# Mutating a helical minibinder against an AcrR-family regulator

Our target is an AcrR-family DNA-binding transcriptional regulator from Microbacteriaceae: MPGRTTRTEIIAAAEHLFVEYGAASTLEEIAAEARISKGGLLYHFPSKEALRSTVCQEVVDRLWRAVHSLVAAEDDGRPGALLRAYVRALTGDSAGAARVFQPSALPQLFHETPGTTDVLHEDAERWRAAFAADGIERADCLVIRHSAEGAATAAGEGYIDGEELLIIRNRLLSMIDSTQLR

We start from this 64-residue minibinder: SFLRRIYRYLARSGDEDAILAFLVFISFLRRLSLLGNSEESQRLKRRASRRFFRFLAEFRRRRR

Co-folded model of the target and the binder:
Amino acid sequence: MPGRTTRTEIIAAAEHLFVEYGAASTLEEIAAEARISKGGLLYHFPSKEALRSTVCQEVVDRLWRAVHSLVAAEDDGRPGALLRAYVRALTGDSAGAARVFQPSALPQLFHETPGTTDVLHEDAERWRAAFAADGIERADCLVIRHSAEGAATAAGEGYIDGEELLIIRNRLLSMIDSTQLR
Amino acid sequence: SFLRRIYRYLARSGDEDAILAFLVFISFLRRLSLLGNSEESQRLKRRASRRFFRFLAEFRRRRR
């Protein structure tokens, strides 16, 4: 097993409790979930705000890593490699990646503090830059990208089932193929 | 729910563009929720909803 640090366990406990209880979660509850004292938690995270910003960063980095790990070797360096991986990650290939788009308390927490606002702004900027470099016409990329995000949300809400999610996935991948034939 | 019924209506049509428009709308609502419950966020949600329901009304007219 890869080793877990106390810091990593605090972040995981905080994410869990922020998802379940939102802003009402206390540092004492988070410390208890992580099986440490409040003083031990404060050594790593001097405030709830610092912890929340770090959790926000981990959540957005999880999607970033998952998508980049799903870039197929045969796609690498070709137009649409990132967009294909994005579609796949959000439509079933990464259990943790779609969580960003699931309707939960988590997104609402991220906009209650200046620190989480900065994290989300910088994340949006790096995705904008990454997709700008992906080689798909901007209008096509926006439609396909946001459709994949909406599919992840709809699946999380129960509006669509797993079979319907796969149908949507295949259509989005086919749309990417079509842009490459032009 | 209301959004689920809209999805089912659009899905039964087989119109892929209508389904994608719905999914983009859902993504946009999700992103606006990241702004919290401010008056600005609610105003933007109402604007996005009006735009989508204009699309839906036009979609219904075409199918008559």

Let's look at the site. The binder's second helix lies along the target helix carrying His146, Glu149 and Gly150, while its first helix meets the target's loop residues Tyr159 and Ile160, and nearby Glu164. Throughout, residues numbered above 64 are the target's, and the rest are the binder's.

Every structure and outcome here is a computational prediction, with nothing measured. Each mutant is made from, and compared with, the best design so far, which we call the template.

## L23T

We begin with Leu23, which nestles against the target's Ser147, Gly150, Ala151 and Ile168. With threonine here, the mutant is predicted to bind far worse. No reliable pose emerges, but a short, polar side chain probably cannot cover this largely nonpolar patch.

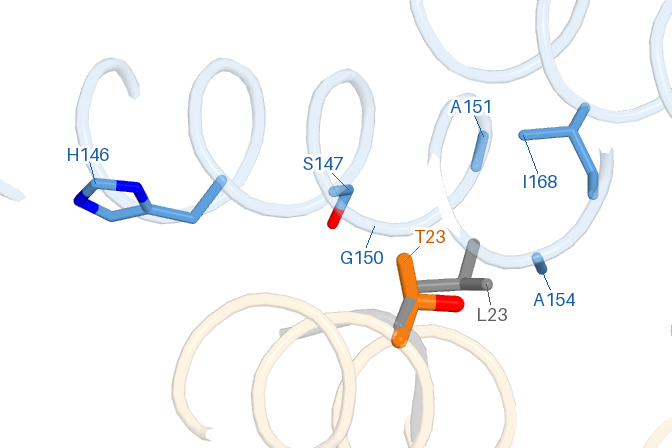
L23T laid onto the template's pose, with the old side chain gray, the new one orange, and target residues including Ser147, Gly150 and Ile168 blue. Only one of the repeated predictions is pictured each time, with dashes for its possible hydrogen bonds; the text follows the consensus of the predictions, so the two can differ.

## R31D/L35R

Arg31 forms a salt bridge with Glu149 but also sits near the positive Arg145; Leu35 has no steady partner. Changing both leaves predicted binding about the same, so the template stays. Asp31 makes no lasting contact, Arg35 grazes Glu112, Tyr7 gains Tyr159, and Arg8 loses its bonds to Tyr159 and Glu164. Relief from charge repulsion may help offset the losses.

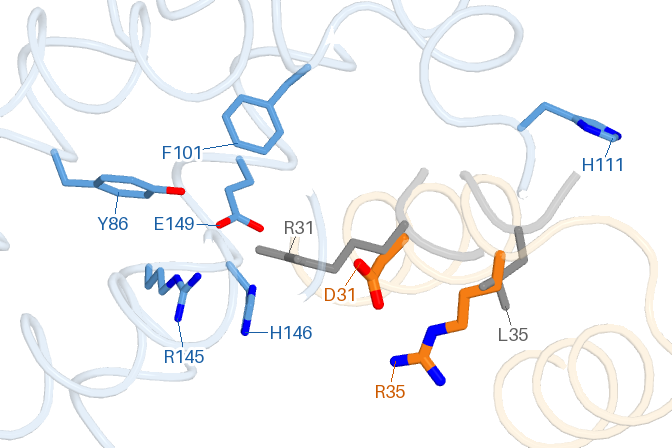
R31D/L35R, with target residues including Arg145, His146 and Glu149.

## I19F

Ile19, in the second helix, has no consistent contact with the target. Phenylalanine here is computed to be strongly unfavorable, and the binder cannot be placed with confidence. The contacts offer no explanation, though the ring may simply be too bulky.

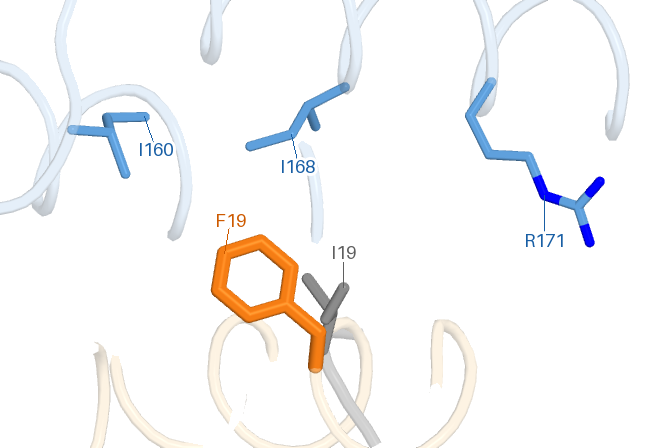
I19F, with the target's Ile160, Ile168 and Arg171.

## R4E

Now we reverse a charge in the first helix, where Arg4 rests on Tyr159. This mutant outperforms the template in silico and takes its place. Glu4 still lies against Tyr159; Tyr7 gains contact with that residue and a hydrogen bond to Glu164, while Glu16 loses its packing against Arg171. Perhaps less positive charge lets this arginine-rich helix settle more closely.

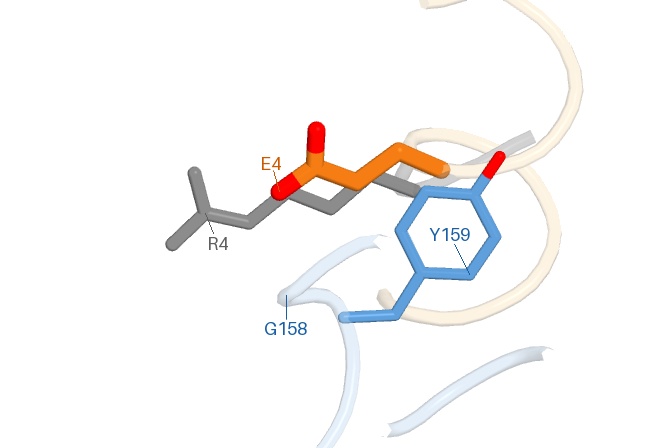
R4E, with the target's Gly158 and Tyr159.

## L23Q/R31K

Here glutamine replaces Leu23, on the patch around Gly150, and lysine replaces Arg31, which touches His146 and pairs with Glu149. The combination is predicted to bind much worse and gives no dependable pose. Given L23T, a polar residue at 23 is the likelier cause, but we cannot separate the mutations.

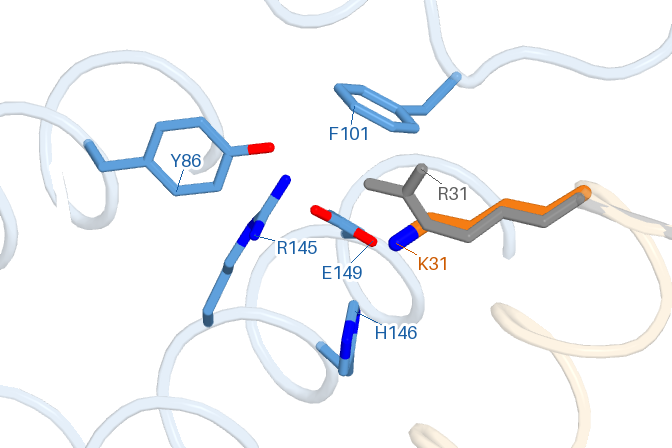
R31K laid onto the template's pose, with target residues including Arg145, His146 and Glu149.

## V24I

Val24 touches His146 and Ser147, and isoleucine lengthens it by a carbon. The change is computed to be roughly neutral, so we keep valine. Ile24 also reaches Val143 and Arg30 meets Leu106, but Arg30 loses its hydrogen bond to the Gln102 backbone and Arg31 leaves His146. These shifts may cancel.

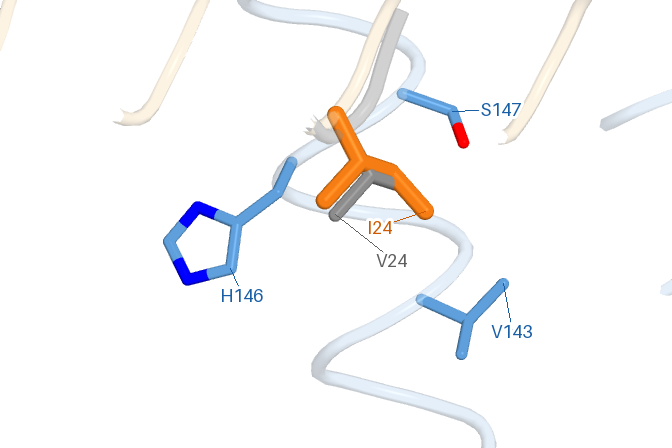
V24I, with the target's Val143, His146 and Ser147.

## L23S

What about serine in place of Leu23, against Gly150, Ala151 and Ile168? It underperforms badly in silico, with no trustworthy pose. Threonine, glutamine and serine differ in size but are all polar, which suggests that this patch needs hydrophobic cover.

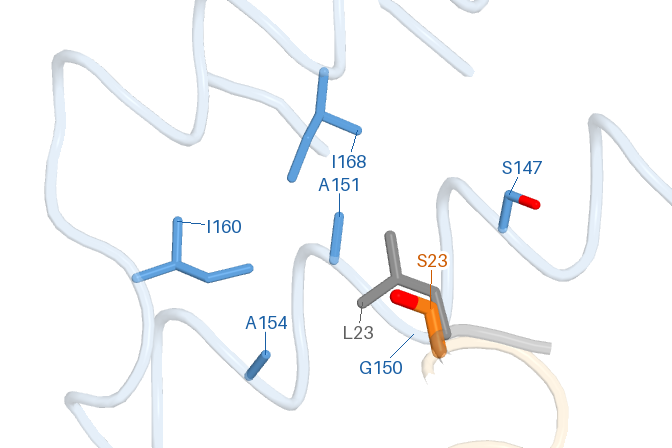
L23S laid onto the template's pose, with target residues including Gly150, Ala151 and Ile168.

## L3H

In the current template, Leu3 only brushes Tyr159. The histidine mutant is predicted to bind better and becomes the template, carrying R4E with it. His3 makes fuller contact with Tyr159, plausibly because a flat ring suits the aromatic side chain.

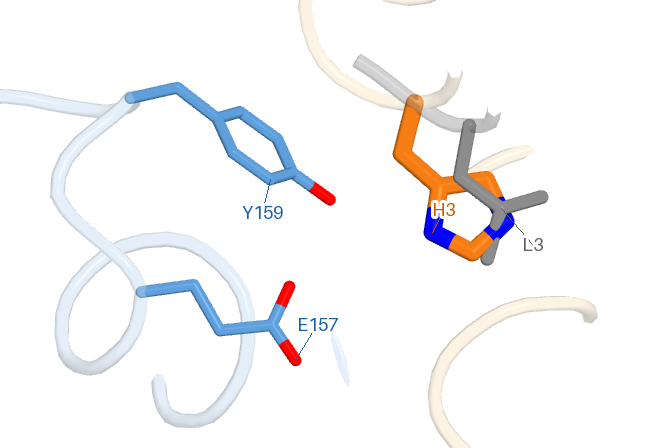
L3H, with the target's Glu157 and Tyr159.

## R31P

Next, proline replaces Arg31, the neighbor of Arg145, His146 and Glu149. The mutation is computed to be highly unfavorable. The binder shifts: Pro31 meets Gln108, Arg30 reaches Ser104 and Ala105, Tyr7 loses Glu164, and Phe22 loses Tyr159. Since aspartate is tolerated here alongside L35R, proline's distortion of the helix is a likelier cause than the missing salt bridge.

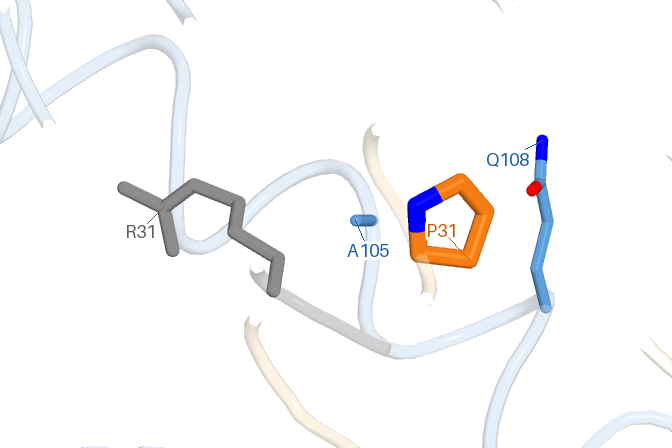
R31P, with the old binder laid onto the new pose beside the target's Ala105 and Gln108.

## R8Y

Arg8 donates a hydrogen bond to the Tyr159 backbone and forms a salt bridge with Glu164. Put tyrosine there, and the design is predicted to bind far worse. Tyr8 only skims both partners, and a neutral ring cannot replace the charge pair. That may be only part of the reason, since R31D/L35R loses the same bonds at no net cost.

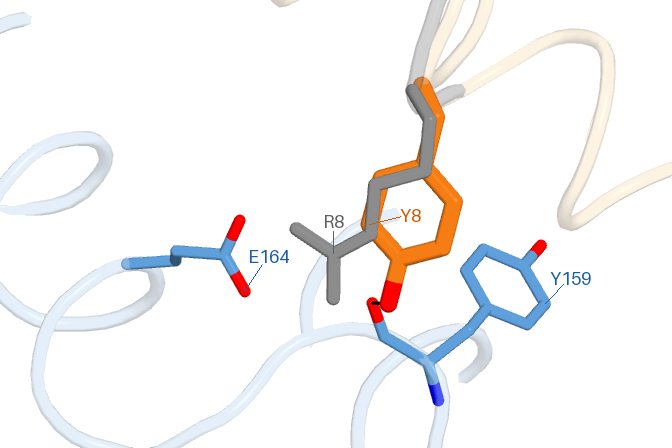
R8Y, with the target's Tyr159 and Glu164.

## I19V/S38G

Neither Ile19 nor the loop residue Ser38 steadily touches the target. Shrinking both is computed to be favorable, and we carry the pair forward. Val19 and Gly38 make no steady contact either, although Phe28 now leans on His146. A subtle adjustment of the binder's fold is possible, but neither mutation can take the credit alone.

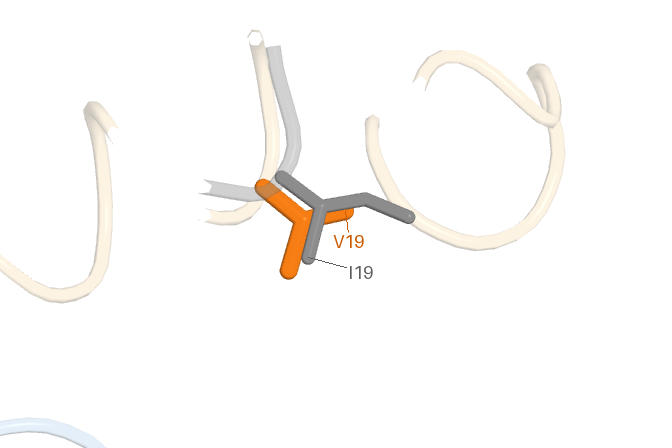
I19V, with no target residue close enough to be drawn.

## V24I

On this new template, Val24 still contacts His146 and Ser147. With isoleucine, the mutant performs about the same in silico and is set aside. Ile24 again adds Val143, a contact that apparently contributes little.

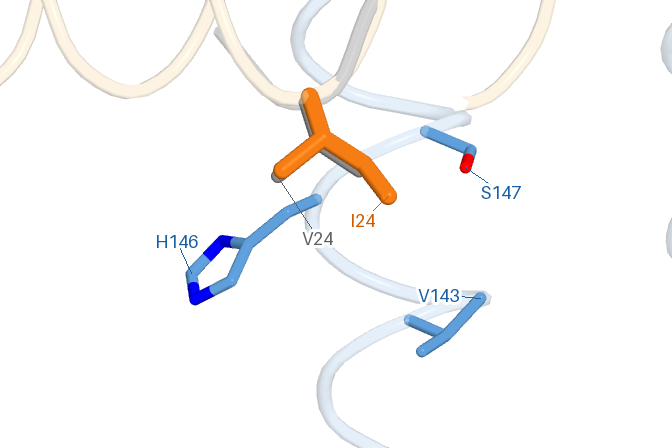
V24I, with the target's Val143, His146 and Ser147.

## F28L

Now leucine replaces Phe28, the ring resting on His146. Predicted binding hardly changes, and the template stands. Leu28 has no steady contact, and Leu34 loses its contact with Pro107. So the Phe28 contact seems dispensable, and is a doubtful explanation for the gain from I19V/S38G.

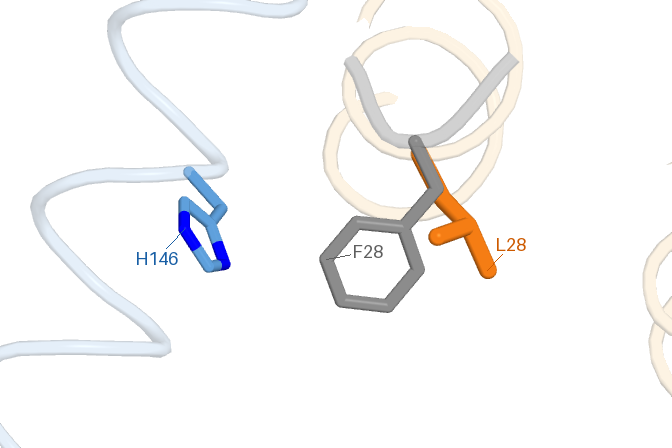
F28L, with the target's His146.

## R8L/R31Q

This mutant changes Arg8, bonded to Tyr159 and Glu164, together with Arg31, paired with Glu149. It underperforms by a wide margin in silico, leaving the pose uncertain. Neither replacement can form a salt bridge. The earlier mutants point toward position 8 as the larger problem, though this pair cannot establish that.

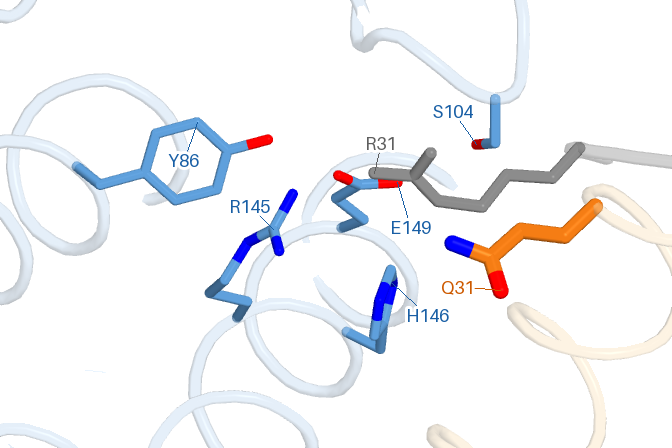
R31Q, with target residues including Arg145, His146 and Glu149.

## E16I/V24I

Glu16 lies against Arg171 and pairs with its charge, while Val24 touches His146 and Ser147. Making both isoleucine is computed to be about neutral, so neither is kept. Ile16 retains the Arg171 contact without the salt bridge, Ile24 adds Val143, and Ser27 gains a hydrogen bond to His146. Meanwhile Leu23 loses Ser147 and Arg30 loses its bond to the Val100 backbone, so gains and losses may balance.

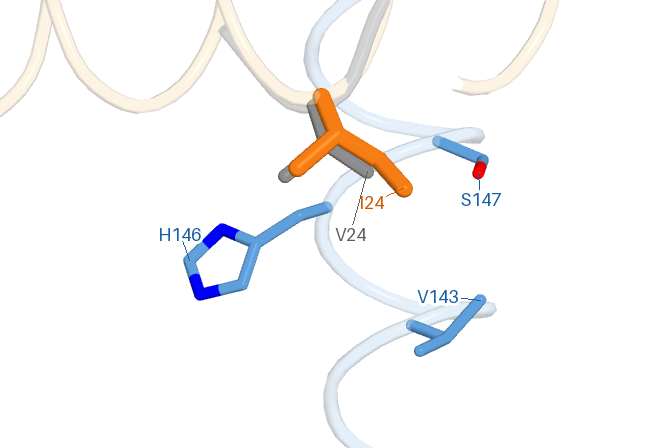
V24I, with the target's Val143, His146 and Ser147.

## L3H/R4E/I19V/S38G and what the target wants

Our best design carries L3H/R4E/I19V/S38G and is predicted to bind far better than the start, with a confidently modelled interface: SFHERIYRYLARSGDEDAVLAFLVFISFLRRLSLLGNGEESQRLKRRASRRFFRFLAEFRRRRR

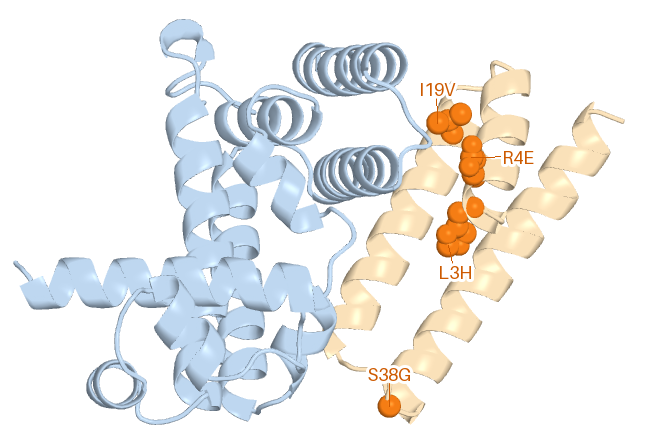
The whole final complex, with the target pale blue, the binder pale orange, and the L3H/R4E/I19V/S38G side chains as orange spheres.

So what do the predictions favor? At the center, they favor a hydrophobic side chain at binder position 23, with leucine covering the target's Gly150, Ala151 and Ile168. Leu20, Val24 and Ile26 extend that surface, while Ser27 bonds to Glu149 and Arg30 to the Val100 backbone. Of these neighbors only position 24 is varied, and it accepts valine or isoleucine.

In the first helix, the predictions favor histidine at 3 and glutamate at 4 beside Tyr159, with Tyr7 and a positive Arg8 engaging Glu164. They also favor the smaller Val19 and Gly38, taken together. Positions 16, 28, 31 and 35 look more forgiving, at least in some combinations.

What they advise against is a polar residue at 23, a bulky ring at 19, proline within the helix at 31, and giving up the arginine at 8.